# Mutational analysis of an antibody Fv modelled against a carrier domain-containing protein

The starting design was an antibody Fv that sat across the helices and an adjoining loop of its target, a carrier domain-containing protein from Piscirickettsiaceae. All structures and binding changes were computed, not measured in the lab.

Target: MTQSAQTLTDIEAALIECIQDSAGQQGTLTSTSNFVQSGLLDSFAILSLIMQLEQQFAIKFTIDELANTELQTVSGMAQAIADKLAQNASN

Starting design, numbered sequentially along each chain: VH: QVQLQESGGGLVQPRGSLKLSCAASGFNFIGYSMNWVRQAPGKGLEWVARIRKPFKGYATYYADSVRDRFTISRDDSQSMLYLQMNNLKTEDTGIYYCVRDLTESALGYWGQGTTLTVSS VL: DIQLTQSPSSLAVSAGEKVTMNCKSSQNLLDSNSGYNLLAWYRQKPGQSPKLLIYWASTRASGVPDRFTGSGSGTDFTLTISSVQAEDLAVYYCKQSINLDTFGGGTKLEIK

This is the structural model for those sequences.
């Protein structure tokens, strides 16, 4: 059910691409990059990113999840996406 | 999980037309850009066309070798990708692969291909 | 417009040996917006569809063994297989994505 660490890396790659689309030129993001606290995404860009992720993966984020600072890193958000995909597959 | 099944290949005369289809399953189709890649017999790979996901406005891109003759399209409600091929030439002969992006620079998942033969 | 030249065109090695193959681009593949080199490597085993091995020059795709290593930047890129196995018999292609998509001509790897 849970994908390998390499599958999680593929989710991270897709996430990095979505973040860079929302922020414009950003430089290289890594697994530990905090894409919220960096200040590179204004409120509209963050909302657009969330909508893009929800559409791409057919998932929904709650308000509590969006407030969770652990989900503000590439790795944290990728893990949350992976967990939601696993939950949807089991339902 | 990701499954891509091409169909619609066959034998066509030069200047003829043919439409390829690709049925997609195992992933959220609207979340991904889609591509066609071809391979002539005994030759290398040639990227043919891309259509971007709805969030990116369905933008389309074509290799110079097929521009104005081929049209890529998608039906998101049916999870289908298409390639309309007009004014076919013998050099269009080959295996055509339906390909889903991993990122826009990485062709992540490939179908088994369908064969087009353009011959008189 | 962007040409990729792969070398060698073919090679044969024994199982367990290290293999290095090269891809040279006529133009710089560094994308200033992302900071990544937009160069990918694909493997096509006989009678099979291609499979993505490496993207962004050095990132392994899901399920690709760590014996496959991509390196290089700008115009010069390398795929290395640290200990070749029998199932690595294939043609290997590089692909650029700076301006549309262009594949190299391929490197055929045979196992003695």
């Amino acid at each position: 059910m849970t994908q390998s660490a390499q599958t999680l890396t593929d989710i991270e790659a897709a996430l990095i691409e979505c973040i860079q689309d929302s922020a414009g030129q950003q430089g290289t993001l890594t697994s530990t990059s905090n894409f919220v606290q960096s200040g590179l995404l204004d409120s509209f860009a963050i909302l657009s990113l969330i909508m893009q992720l929800e559409q791409q993966f057919a998932i929904k984020f709650t308000i509590d999840e969006l407030a969770n600072t652990e989900l503000q890193t590439v790795s944290g958000m990728a893990q949350a996406i992976a967990d939601k995909l696993a939950q949807n597959a089991s339902n | 999980q990701v499954q891509l099944q091409e169909s619609g290949g066959g034998l066509v005369q030069p200047r003829g037309s043919l439409k390829l289809s690709c049925a997609a399953s195992g992933f959220n189709f609207i979340g991904y850009s889609m591509n066609w890649v071809r391979q002539a017999p005994g030759k290398g790979l040639e990227w043919v066309a891309r259509i971007r996901k709805p969030f990116k406005g369905y933008a389309t891109y074509y290799a110079d070798s097929v521009r104005d003759r081929f049209t890529i399209s998608r039906d998101d409600s049916q999870s289908m990708l298409y390639l309309q091929m007009n004014n076919l030439k013998t050099e269009d002969t080959g295996i055509y692969y339906c390909v889903r992006d991993l990122t826009e620079s990485a062709l992540g998942y490939w179908g088994q291909g369908t064969t087009l033969t353009v011959s008189s | 417009d962007i040409q990729l030249t792969q070398s060698p065109s073919s090679l044969a090695v024994s199982a367990g040996e290290k293999v290095t193959m090269n891809c040279k681009s006529s133009q710089n593949l560094l994308d200033s917006n992302s900071g990544y080199n937009l160069l990918a490597w694909y493997r096509q085993k006989p009678g099979q569809s291609p499979k993505l091995l490496i993207y962004w020059a050095s990132t392994r795709a899901s399920g690709v063994p760590d014996r496959f290593t991509g390196s290089g930047s700008g115009t010069d890129f390398t795929l290395t297989i640290s200990s070749v196995q029998a199932e690595d018999l294939a043609v290997y292609y590089c692909k650029q994505s700076i301006n549309l998509d262009t594949f190299g001509g391929g490197t055929k790897l045979e196992i003695k």

Heavy-chain CDR-H1 and CDR-H2 met target Q52, Q55 and Q56, and heavy-chain K56 formed a salt bridge with target D21. CDR-H3 lay along the target helix bearing D10, A13 and E17. Light-chain Y55 and W56 packed against the same helix, while CDR-L1 followed the target loop from Q25 to L29.

## Heavy-chain L102->D

L102, in CDR-H3, rested against target D10. The aspartate form was predicted to perform far worse than the starting design. It could not be placed reliably on the target. A carboxylate beside target D10 would probably be repelled, and the leucine's packing would also be lost.

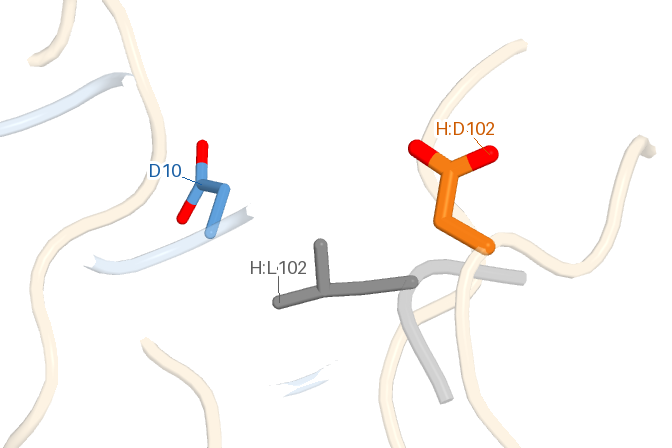
Heavy-chain L102->D beside target D10, with the old side chain gray, the new one orange and target residues blue. Only one of the repeated predictions is pictured each time, with dashes for its possible hydrogen bonds; the text follows the consensus of the predictions, so the two can differ.

## Heavy-chain F55->W with light-chain S32->Y and Y36->P

Heavy-chain F55, in CDR-H2, packed against target Q52 and Q55. In CDR-L1, the S32 backbone hydrogen-bonded to target Q25, while Y36 touched target I16 and T28 and bonded to the L29 backbone. Together, the mutations yielded a looser predicted binder.

Heavy-chain W55 additionally reached target Q56, and light-chain Y32 lay against target Q25. However, light-chain P36 only grazed target T28, and neighbouring backbone bonds to target Q20 and T28 disappeared. Proline may have distorted the loop, although its effect was not isolated.

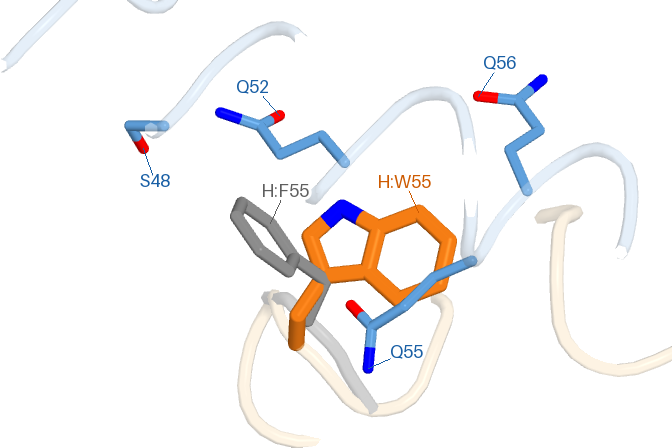
Heavy-chain F55->W with target S48, Q52, Q55 and Q56.

## Heavy-chain G31->S and E104->V with light-chain Y55->T

G31, in CDR-H1, brushed target Q55 and Q56. E104, in CDR-H3, met target E17 through packing and a backbone hydrogen bond despite their like charges. Light-chain framework Y55 covered target A13. The predicted consequence was greatly weakened binding. No dependable pose emerged, and any relief of charge repulsion was apparently outweighed.

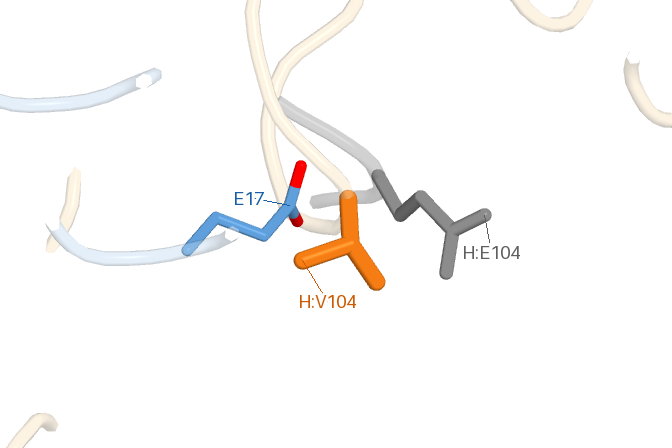
Heavy-chain E104->V near target E17, overlaid on the earlier design's pose.

## Heavy-chain Y58->S with light-chain Y36->R and I98->L

Neither Y58 in CDR-H2 nor I98 in CDR-L3 contacted the target consistently, whereas light-chain Y36 engaged target I16, T28 and L29. The outcome was a gain in predicted binding, and this variant became the working design.

Light-chain R36 kept the packing on target T28 and the bond to the L29 backbone, but not the I16 contact. Light-chain S34 lost its bond to target Q20. Arginine may suit this acidic target, but the contacts did not explain the gain, and no single mutation could be credited.

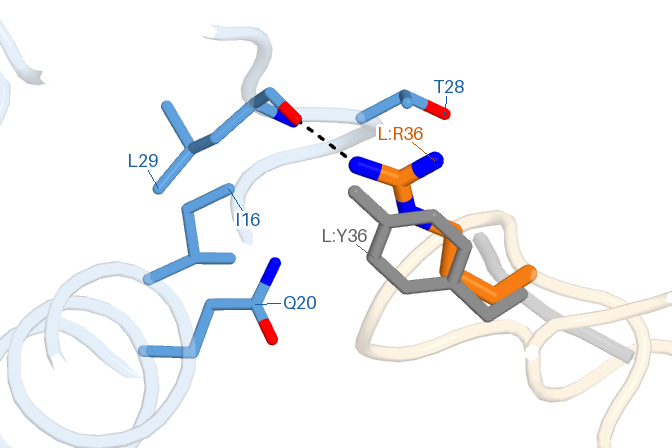
Light-chain Y36->R with target I16, Q20, T28 and L29.

## Heavy-chain G31->R, L102->G and Y109->G

G31 lay at the edge of target Q56. In CDR-H3, L102 packed against target D10 and Y109 skimmed it. This variant was predicted to bind far more loosely than the working design. No reliable complex was obtained. Arginine may have crowded CDR-H1, while two glycines could have removed packing and loosened CDR-H3.

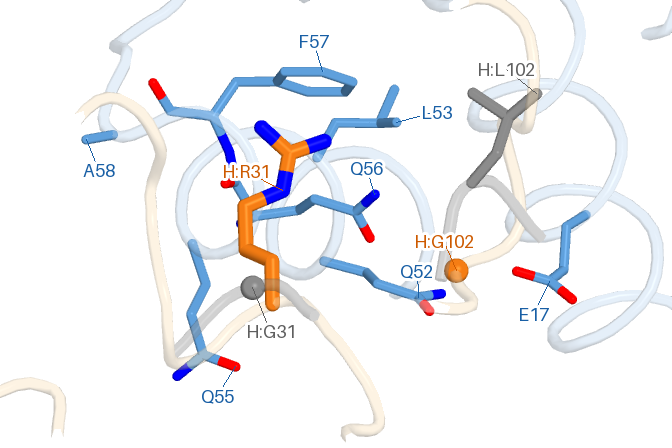
Heavy-chain G31->R and L102->G overlaid on the earlier design's pose, with target residues including E17, Q55 and Q56.

## Light-chain Y55->Q

The ring of this framework tyrosine lay over target A13. The glutamine form performed worse than the working design in the prediction. It scarcely reached A13, although heavy-chain T103 gained contact with target E17. A flexible polar side chain probably covered the alanine methyl group less well than an aromatic ring.

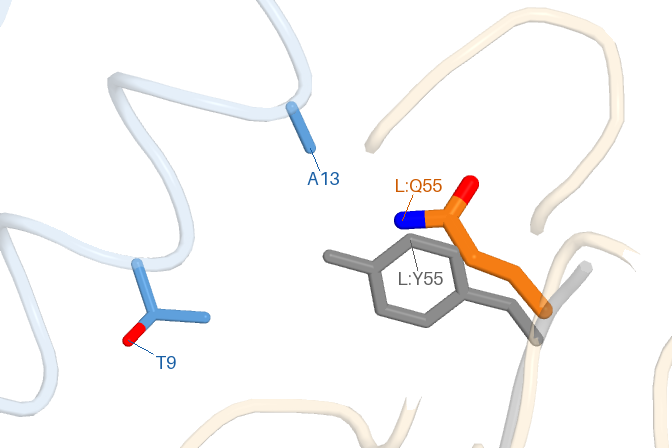
Light-chain Y55->Q with target T9 and A13.

## Heavy-chain T103->I and E104->P with light-chain S34->T

In CDR-H3, T103 touched target A13 and E104 engaged target E17. S34, in CDR-L1, made glancing contact with target Q20, G27 and T28. These mutations yielded a predicted binder about equivalent to the working design and were not retained.

Heavy-chain I103 spanned target A13, A14 and E17, light-chain T34 engaged target Q20 and T28, and the light chain gained hydrogen bonds to target D10. Heavy-chain P104, lacking an amide hydrogen, lost the backbone bond to target E17. Gains and losses may have cancelled.

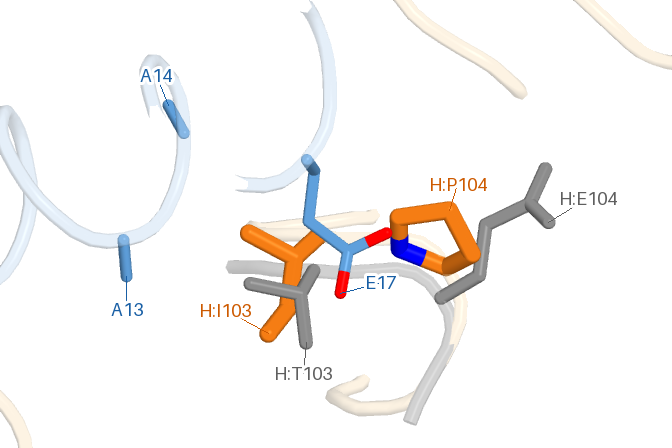
Heavy-chain T103->I and E104->P with target A13, A14 and E17.

## Light-chain S34->N

S34 sat loosely beside target Q20, G27 and T28. Predicted binding was preserved with asparagine, and the working design stayed unchanged. N34 packed against target Q20 and made a backbone hydrogen bond to target T28, suggesting that added contact here was worth little.

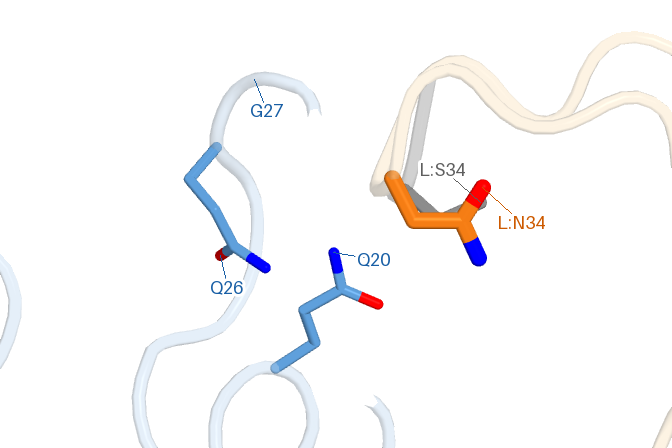
Light-chain S34->N with target Q20, Q26 and G27.

## Heavy-chain I30->S, T103->A and E104->P

I30, in CDR-H1, leaned on target Q55, while T103 and E104 met target A13 and E17, respectively. The outcome was a large loss of predicted binding.

S30 made no lasting contact, A103 hardly reached the helix, and P104 kept only its packing. Heavy-chain R52 gained a salt bridge to target D21. Because P104 had been tolerated in another combination, reduced packing at positions 30 and 103 was a plausible cause.

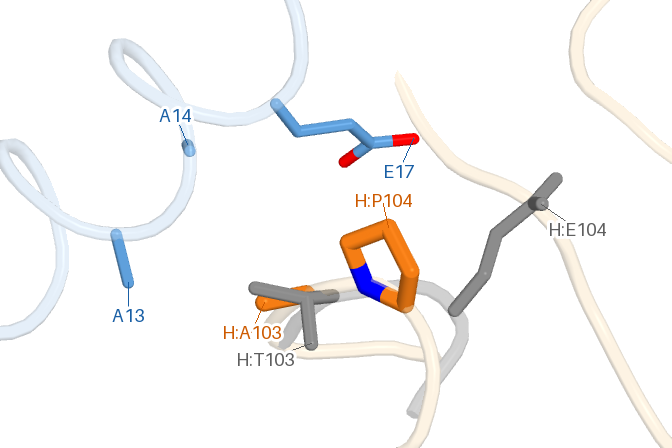
Heavy-chain T103->A and E104->P with target A13, A14 and E17.

## Heavy-chain G31->S and F55->S with light-chain Y55->T

Heavy-chain G31 brushed target Q56, heavy-chain F55 rested on target Q52, and light-chain Y55 covered target A13. This variant was expected to bind much more loosely. Its placement was uncertain, possibly because aromatic packing had been removed from two separate patches at once.

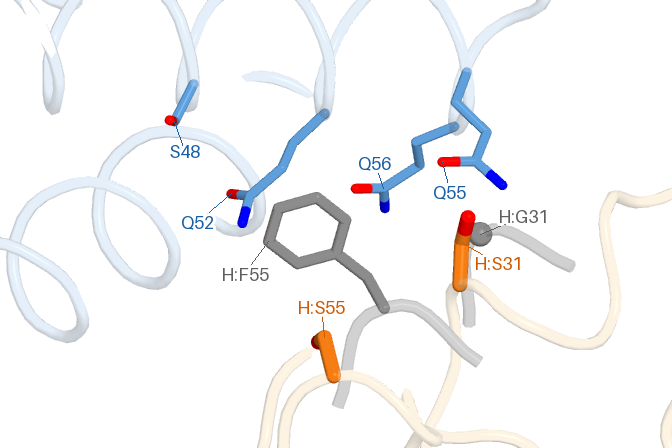
Heavy-chain F55->S and G31->S with target S48, Q52, Q55 and Q56.

## Heavy-chain G31->S with light-chain R36->I and R60->D

Heavy-chain G31 bordered target Q56. Light-chain R36 held target T28 and L29, and R60, in CDR-L2, grazed target T9. The computed consequence was sharply weakened binding, with no trustworthy pose. An isoleucine side chain cannot hydrogen-bond to target L29, and aspartate added negative charge facing an acidic target. Either could have contributed, as could the loss of glycine.

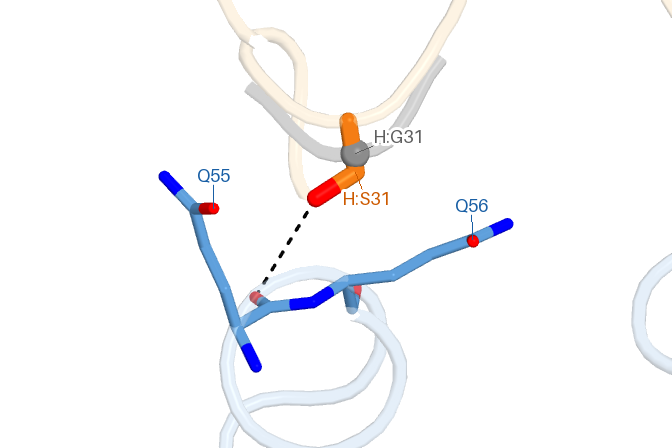
Heavy-chain G31->S with target Q55 and Q56.

## Heavy-chain F55->L and Y109->V with light-chain S62->Q

Heavy-chain F55 contacted target Q52. Target D10 was lightly touched by heavy-chain Y109 and hydrogen-bonded by S62 in CDR-L2. The outcome was no real change in predicted binding, and the mutations were not kept.

Heavy-chain L55 still packed against target Q52, heavy-chain V109 made no consistent contact, and light-chain Q62 bonded to target D10 through its backbone. Leucine appeared an adequate substitute for the ring in this combination, which also gained hydrogen bonds elsewhere.

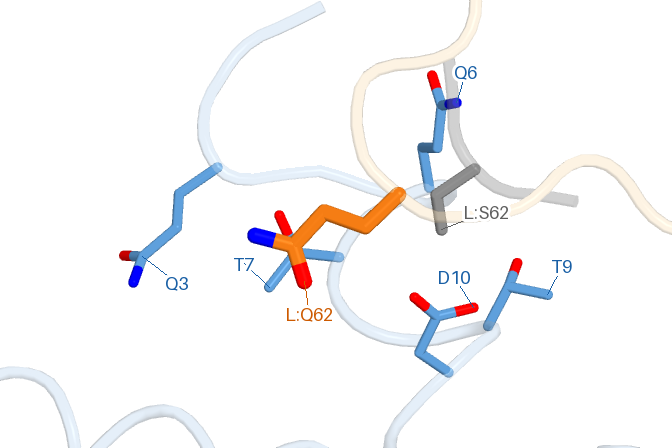
Light-chain S62->Q with target Q3, Q6, T7, T9 and D10.

## Heavy-chain F55->M with light-chain S34->T and L38->S

Heavy-chain F55 lay on target Q52. In CDR-L1, S34 skimmed target Q20, G27 and T28, and L38 had no stable target contact. This form was predicted to perform worse than the working design.

Heavy-chain M55 touched target Q52 and Q55, and light-chain T34 touched target Q20, but heavy-chain K53 lost its hydrogen bond to target Q52. That loss, or poorer loop support from light-chain S38, may have been responsible.

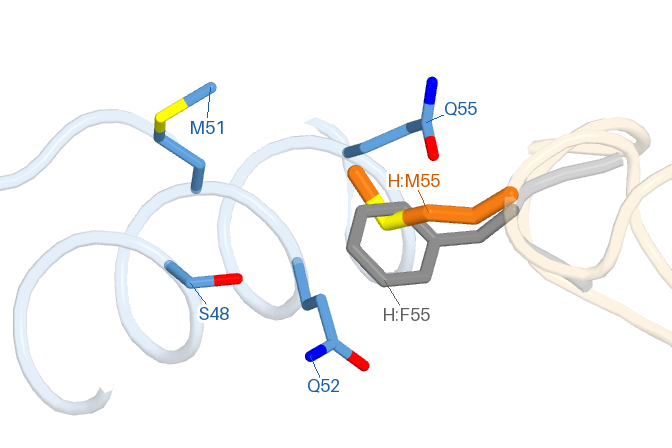
Heavy-chain F55->M with target S48, M51, Q52 and Q55.

## Heavy-chain T103->I

T103 packed only against target A13. Applied alone, the mutation yielded a tighter predicted binder, which became the working design.

I103 covered target A13, A14 and E17. Light-chain Y55 and the S62 backbone gained hydrogen bonds to target D10, and heavy-chain Y32 gained one to the target Q56 backbone, while heavy-chain N28 left target A58. The larger hydrophobic side chain probably fitted the alanine patch better. Its benefit had apparently been offset earlier by heavy-chain E104->P, light-chain S34->T or both.

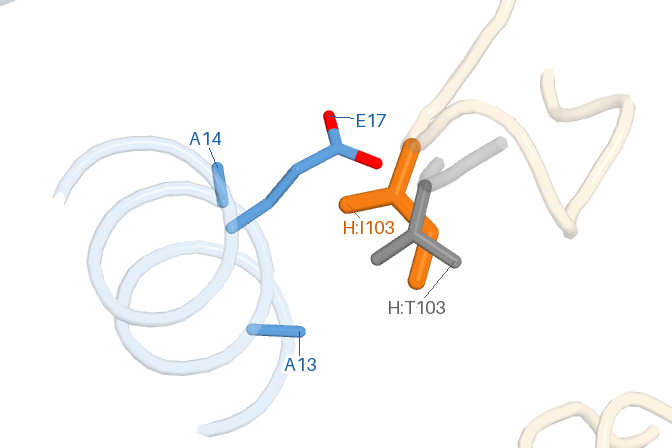
Heavy-chain T103->I with target A13, A14 and E17.

## Heavy-chain I103->P

I103 spanned target A13, A14 and E17. The modelled consequence of proline was much weaker binding. P103 no longer reached target A14, and the newly acquired bonds to target D10 and Q56 vanished, although others formed. The compact ring probably covered less of the helix and constrained CDR-H3.

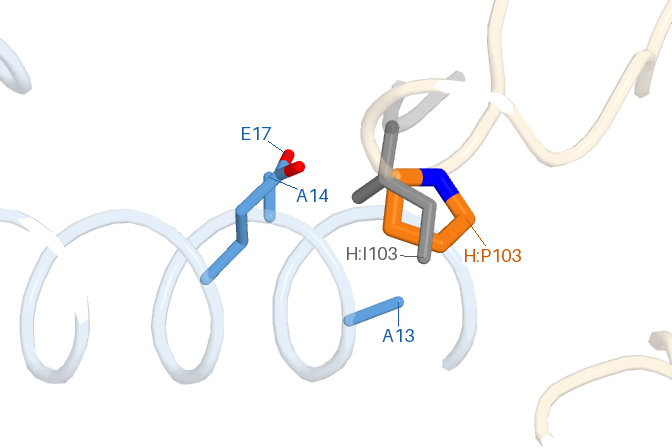
Heavy-chain I103->P with target A13, A14 and E17.

## Light-chain S62->A

S62 touched target Q6, hydrogen-bonded to target T7 and used its backbone to bond to target D10. The outcome was essentially unchanged predicted binding, and serine was retained. Alanine kept the Q6 and D10 contacts, and light-chain Y55 gained packing on target D10, so the serine hydroxyl appeared dispensable.

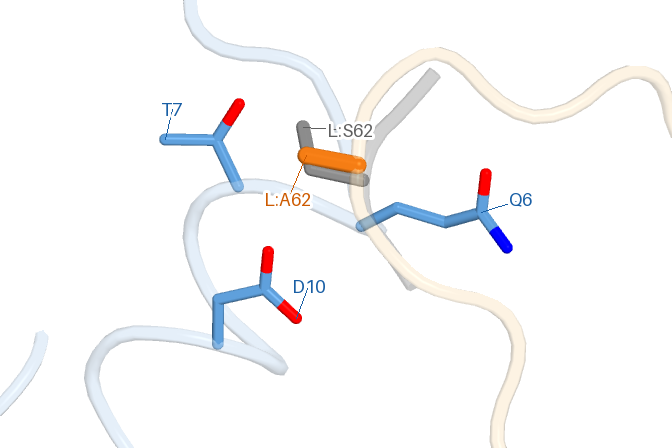
Light-chain S62->A with target Q6, T7 and D10.

## Light-chain N33->D

N33, in CDR-L1, packed against target Q25 and hydrogen-bonded to the target backbone at Q25 and Q26. The variant was predicted to bind much like the working design and was not adopted. D33 only brushed target Q25, Q26 and G27. The lost bonds apparently contributed little, perhaps because water could replace them.

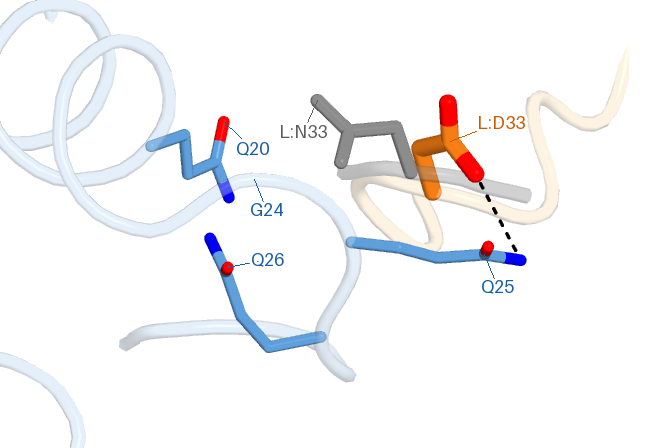
Light-chain N33->D with target Q20, G24, Q25 and Q26.

## The resulting design and the target's preferences

The best design carried heavy-chain Y58->S and T103->I with light-chain Y36->R and I98->L. It was predicted to bind far better than the starting design, and its interface was modelled with confidence.

Final design: VH: QVQLQESGGGLVQPRGSLKLSCAASGFNFIGYSMNWVRQAPGKGLEWVARIRKPFKGSATYYADSVRDRFTISRDDSQSMLYLQMNNLKTEDTGIYYCVRDLIESALGYWGQGTTLTVSS VL: DIQLTQSPSSLAVSAGEKVTMNCKSSQNLLDSNSGRNLLAWYRQKPGQSPKLLIYWASTRASGVPDRFTGSGSGTDFTLTISSVQAEDLAVYYCKQSLNLDTFGGGTKLEIK

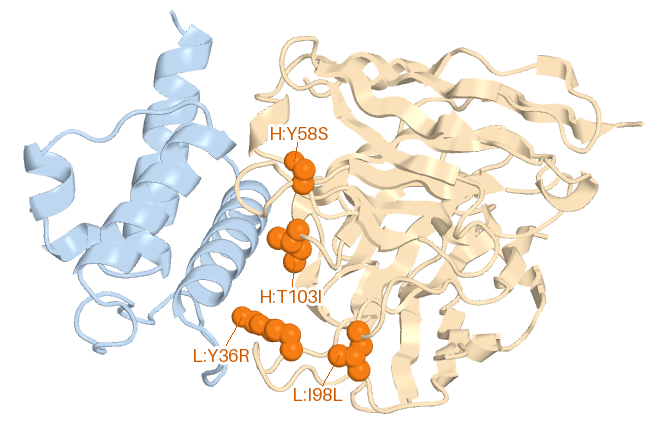
The final complex, with the target pale blue, the binder pale orange and side chains that differ from the start as orange spheres.

The predictions favored hydrophobic coverage of the target helix from D10 to E17. Single mutations supported leucine over aspartate at heavy-chain 102, isoleucine over threonine or proline at heavy-chain 103, and tyrosine over glutamine at light-chain 55. Light-chain W56 extended this patch across target A13 and I16.

On one flank, the favored designs had a long hydrogen-bond donor at light-chain 36, arginine in the best case, reaching the target L29 backbone. On the other, they kept hydrophobic side chains at heavy-chain 30 and 55 against target Q55 and Q52, with heavy-chain K53 bonding to target glutamines and heavy-chain K56 pairing with target D21. Light-chain 33, 34 and 62 tolerated the single substitutions tried.

The predictions disfavored an acidic side chain at heavy-chain 102 and smaller side chains over the target's alanine patch. Replacing heavy-chain G31, or placing proline or isoleucine at light-chain 36, also accompanied weaker predicted binding, although these mutations were tested only in combinations.